Designing a nanobody against a DjlA N-terminal domain protein

The target is a co-chaperone DjlA N-terminal domain-containing protein from Flavobacteriaceae: MSDFKTTWTQKELSAYLLLYCANVDYIESEEEVEMIRAKVDPAEYKSIHKEFEHDNDYQSIQKIQAAVERLGLSKTHIDIMIAEMKALFVADGEFDATEHALFNGIKKLLEEQ

The starting binder is a nanobody (VHH): QVQLQESGGGLVQAGGSLRLSCAASERLSSLHNVGWFRQAPGREREFLAQIRWSSDRTYYAESVKDRTTISRDNAKNTVYLEMNNLNADDTGIYFCAAKKFDPYRSGILKLYWGQGTQVTVSS

The site combines helical surface with two loops, one carrying target D25, Y26 and I27, the other the acidic target E94 and D96. All three binder CDR loops take part, and framework residues F37 and F47 lie against target Y26. Numbering runs sequentially along each chain and follows no antibody scheme. Every structure and outcome here comes from computation, and none has been confirmed by experiment.

1. G107Y replaces a CDR3 glycine that only grazes target Y20, A101, L102, G105 and I106. The edit is expected to raise affinity and enters the working design. Y107 rests against target I61, G105 and L109, and its backbone hydrogen-bonds to target Y20. The ring probably covers hydrophobic surface that glycine leaves bare, outweighing some packing lost by binder F101 and I108.

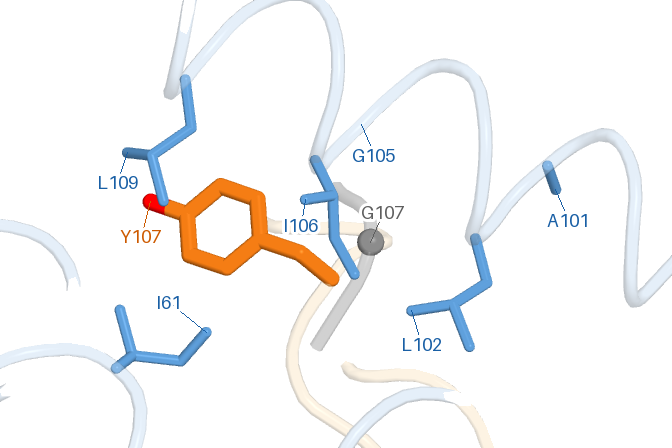
G107Y beside target I61, G105 and L109, with the old side chain gray, the new one orange and target residues blue. Each close-up shows one of several predicted models, with close polar atoms joined by dashes; the text goes by what most predictions agree on, which may be fewer bonds.

2. G35D+S54A+Y107P+L111I alters the new tyrosine, a serine bonded to target D96, and two neighbors of target Y26, binder G35 and L111. With these edits, we predict much looser binding, so they are dropped. No reliable complex emerges. Losing the ring or placing a charge beside target Y26 could be responsible, but the effects cannot be separated.

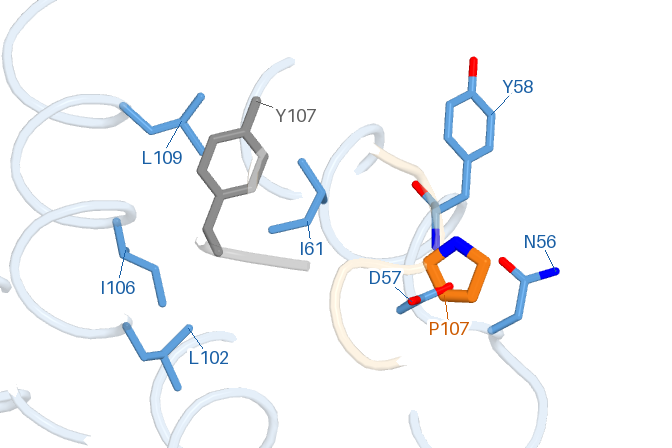
Y107P laid onto the earlier design's pose, near target I61, I106 and L109.

3. R52K changes a CDR2 arginine that forms salt bridges with target D25, D96 and E99. The predicted verdict is unfavorable, and R52 stays. The variant's placement is uncertain. Lysine keeps the charge, but probably cannot span several carboxylates as arginine's broad guanidinium group does.

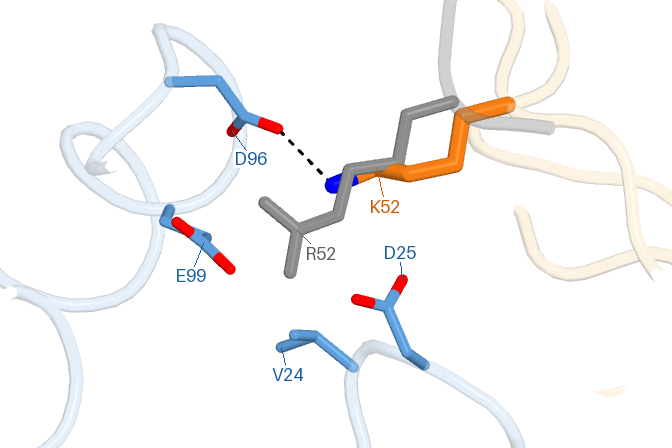
R52K with target D25, D96 and E99.

4. G35I+Q50R+F101W+L111I changes three binder residues around target Y26, including Q50, which hydrogen-bonds to target D25 and the Y26 backbone. It also enlarges F101, which touches target T98 and L102. For this binder, the set is computed to hinder binding severely and is discarded. There is no dependable structure to inspect, though crowding around target Y26 is plausible.

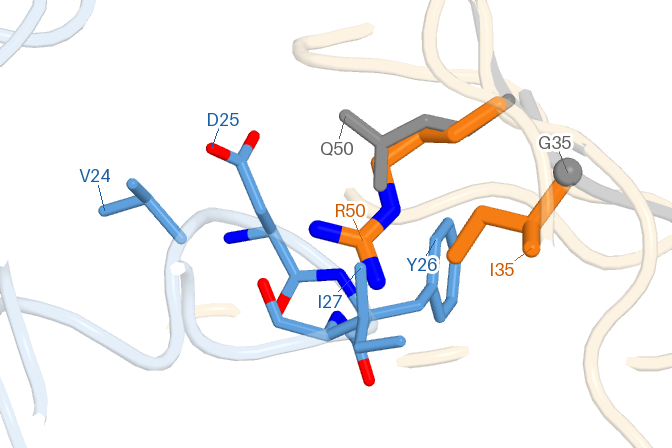
Q50R and G35I laid onto the earlier design's pose, near target D25, Y26 and I27.

5. F101L trims the CDR3 side chain lying on target T98 and L102. It is expected to raise affinity greatly and joins the working design. L101 keeps only the contact with target L102, so the contacts do not explain the gain. A smaller side chain may simply sit more comfortably against this helix.

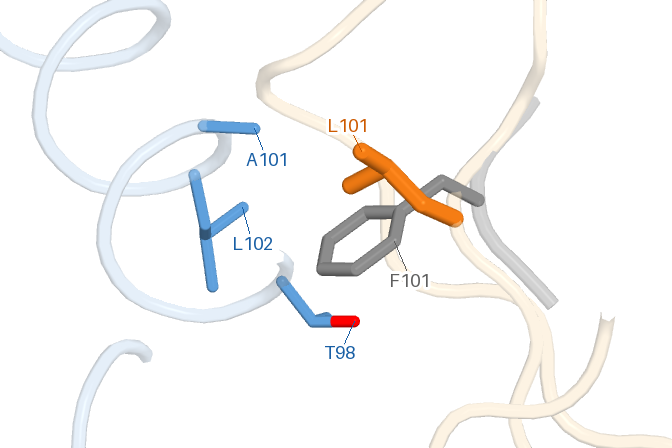
F101L with target T98, A101 and L102.

6. Y59R replaces a CDR2 tyrosine that just brushes target D25. If we introduce it, we expect steady binding, and the working design keeps Y59. The arginine forms salt bridges with target D25 and D92 and bonds to the backbone of target I27. The cost of stripping water from these charges may cancel their attraction.

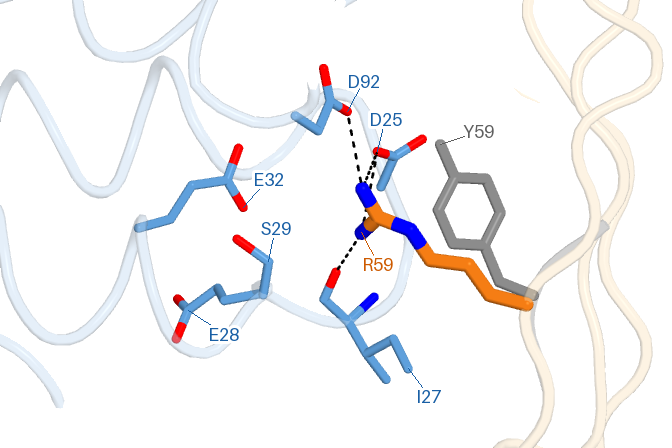
Y59R with target D25, I27 and D92.

7. L109F enlarges the binder's CDR3 leucine that rests on target V24. The computed verdict is unfavorable, so leucine remains. F109 still touches target V24, reaches target T98 and makes a backbone hydrogen bond to target Y20. Added contacts do not account for a loss, although the ring may fit awkwardly here.

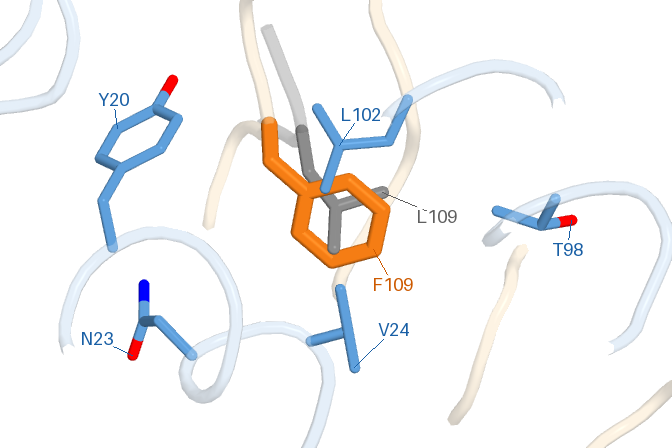
Binder L109F with target Y20, V24 and T98.

8. N33W+S55G+Y107F+I108F spans all three CDRs. Binder N33 bonds to target V24 and Y26, S55 bonds to target E94, Y107 covers the hydrophobic patch, and I108 touches target D57. Together the edits are predicted to hinder binding greatly, and none is kept. No trustworthy pose results. Bulky tryptophan may disrupt the bonds made by N33, but this step isolates no single cause.

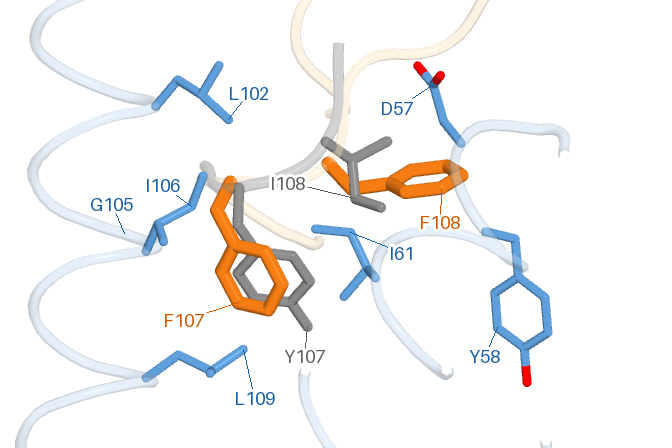
Y107F and I108F with target D57, I61, I106 and L109.

9. L109S puts a small polar residue in place of the binder leucine on target V24. It is expected to lower affinity sharply and is set aside. S109 leaves that valine and hydrogen-bonds to target D57, while binder S55 loses its bond to target E94. Taken with step 7, this suggests the position needs a hydrophobic side chain of moderate size.

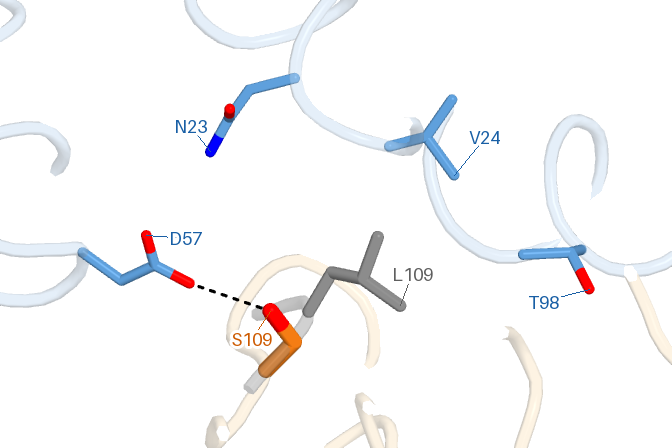
Binder L109S with target V24 and D57.

10. Y107L removes the ring lying across target I61, G105, I106 and L109. Here we predict much looser binding, and tyrosine stays. Leucine preserves the backbone bond to target Y20 and most of the packing, but no longer reaches target L109. The patch seems to reward tyrosine's length and flat face beyond hydrophobicity alone.

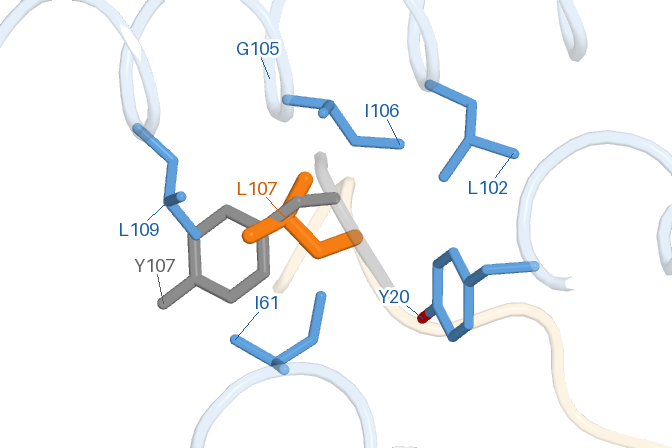
Y107L with target Y20, I61, I106 and L109.

11. I108L+K110T alters two CDR3 residues at target D57, where I108 makes a packing contact and K110 a salt bridge. The predicted verdict is favorable, and both edits are carried forward. L108 touches target I61 as well as D57, and T110 hydrogen-bonds to that aspartate through side chain and backbone. Binder L109 also gains a backbone bond to target Y20. The loop probably seats more closely, though neither edit can be credited alone.

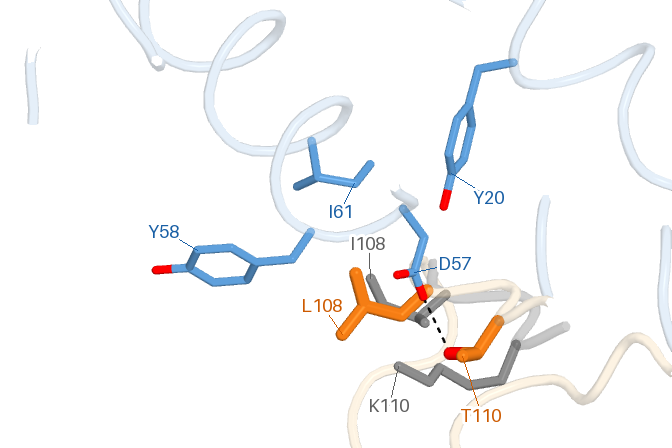
I108L and K110T with target Y20, D57 and I61.

12. D56G removes a CDR2 side chain with no lasting target contact. In the prediction it is binding-neutral, and the working design is unchanged. Glycine makes no lasting contact either, as suits a position outside the interface.

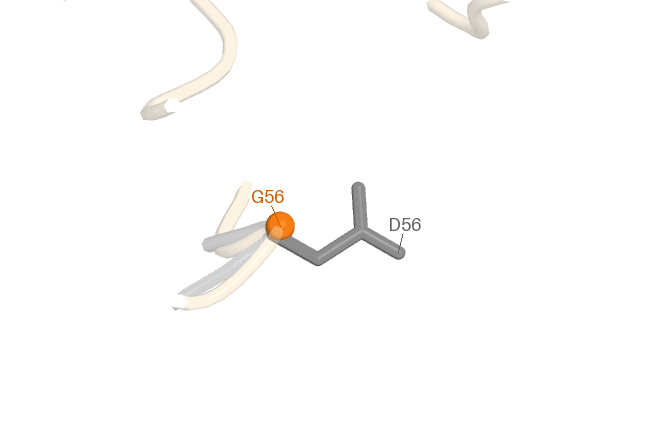
D56G, with no target residue close enough to draw.

13. L108K puts a charge where the binder leucine meets target D57 and I61. It is expected to lower affinity greatly and is not adopted. Lysine touches target D57 without forming a salt bridge and loses target I61, while binder L109 and T110 lose hydrogen bonds. Nonpolar packing here probably helps hold the neighboring residues in place.

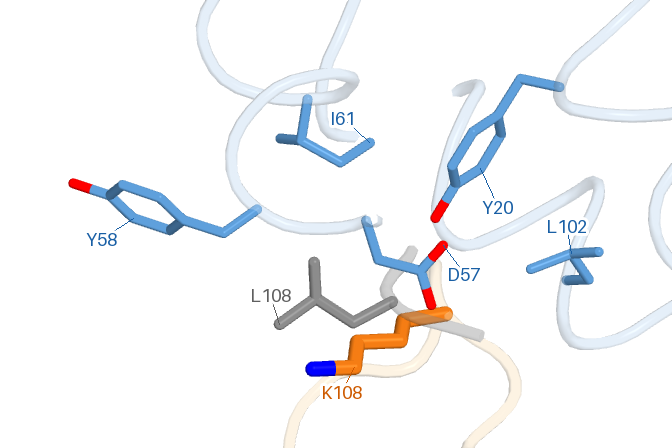
L108K with target Y20, D57 and I61.

14. W53I+S54T+D56G+D102N changes three CDR2 residues and one in CDR3. Only S54 has a steady partner, target D96. If we introduce the set, we expect tighter binding, and all four edits enter the working design. None of the new residues contacts the target consistently, though binder S106 gains a bond to the backbone of target A101. The contacts leave the gain largely unexplained. Shedding negative charge near an acidic target may help, but D56G alone is neutral.

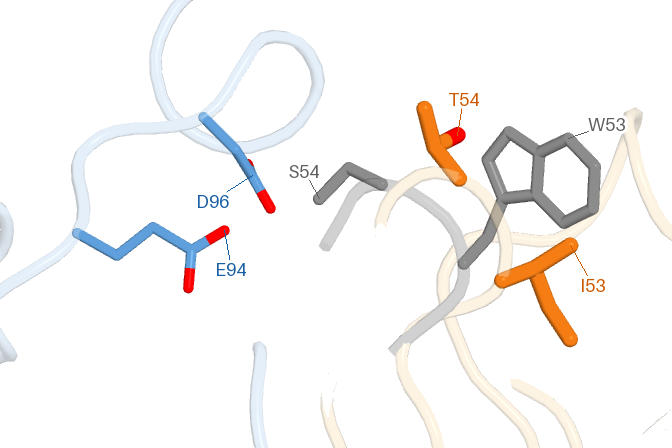
S54T and W53I with target E94 and D96.

15. K99E reverses the charge of a CDR3 lysine that hydrogen-bonds to target N23, D25 and Y26 and lies against that tyrosine. The computed verdict is strongly unfavorable, so K99 stays. No convincing complex is found. Glutamate cannot donate bonds to backbone carbonyls as lysine does, and target D25 probably repels it.

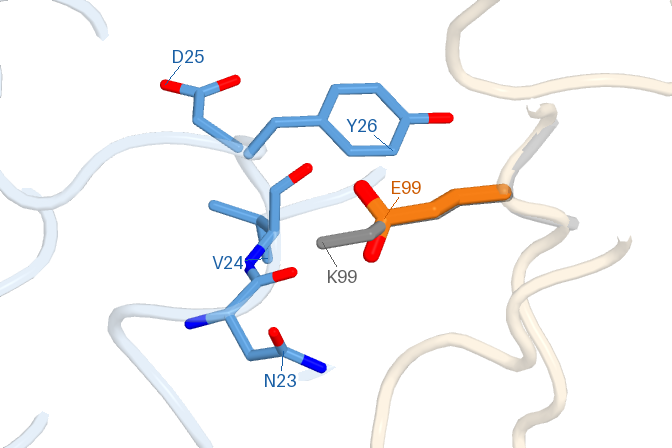
K99E laid onto the earlier design's pose, near target N23, D25 and Y26.

16. H32T shortens a CDR1 residue that touches and hydrogen-bonds to target V24 and T98. For this binder, it is modelled as binding-neutral, and H32 is retained. T32 keeps only the packing on target T98, while binder N33 rearranges its bonds and some contacts with target E94 disappear. The histidine's bonds appear to be dispensable or compensated.

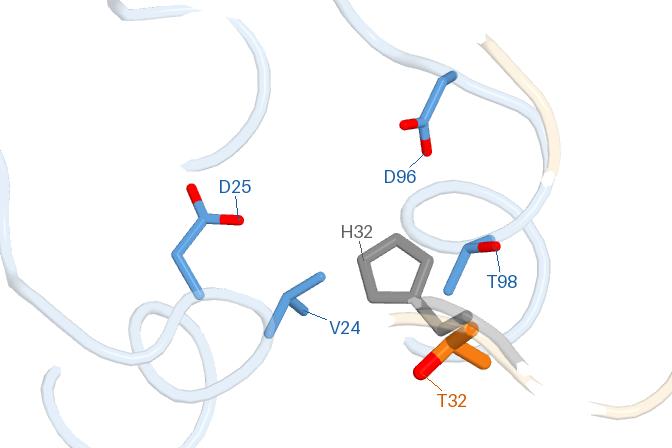
H32T with target V24 and T98.

17. L109P replaces the binder leucine that sits on target V24 and now bonds through its backbone to target Y20. It is expected to lower affinity steeply and is rejected. The variant cannot be placed with confidence. Proline lacks an amide hydrogen and restricts the backbone, so it probably disturbs both that bond and the fit leucine provides.

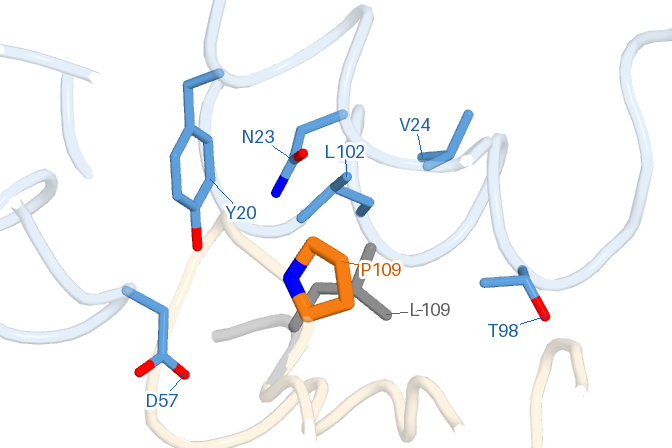
Binder L109P laid onto the earlier design's pose, near target Y20 and V24.

18. T110S removes a methyl group from the threonine bonded to target D57. With this edit, we predict steady binding, and T110 remains. Serine makes the same hydrogen bond, which suggests that the hydroxyl matters more than the methyl.

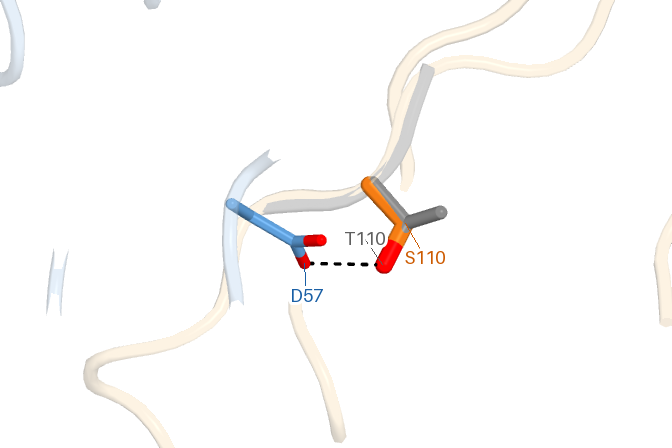
T110S with target D57.

The best design is the one from step 14, which carries W53I+S54T+D56G+F101L+D102N+G107Y+I108L+K110T. It is predicted to bind far better than the start, with a confidently modelled interface.

Its sequence is: QVQLQESGGGLVQAGGSLRLSCAASERLSSLHNVGWFRQAPGREREFLAQIRITSGRTYYAESVKDRTTISRDNAKNTVYLEMNNLNADDTGIYFCAAKKLNPYRSYLLTLYWGQGTQVTVSS

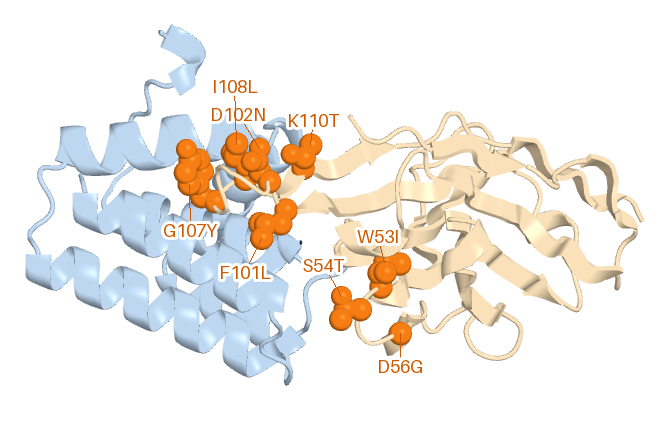
The whole final complex, with the target pale blue, the binder pale orange and side chains that differ from the start as orange spheres.

The predictions favor a binder that surrounds target Y26 and meets the nearby acids with well-placed donors. Binder F37, F47 and L111 supply the packing, and N33 and Q50 add hydrogen bonds, though none of these is tested alone. Single edits support arginine at binder 52, facing the acidic cluster, and lysine at binder 99, bonding to the target backbone.

Along the target helices, they favor a closely fitted CDR3, with tyrosine at binder 107, leucines at 101, 108 and 109, and a small hydroxyl side chain at 110. Binder positions 32, 56 and 59 tolerate the substitutions tried. The changes to avoid are lysine at binder 52 or 108, an acid at 99, a return to phenylalanine at 101, a shorter side chain at 107, and an aromatic, small polar or proline residue at 109. Extra contacts alone do not ensure better predicted binding against this target.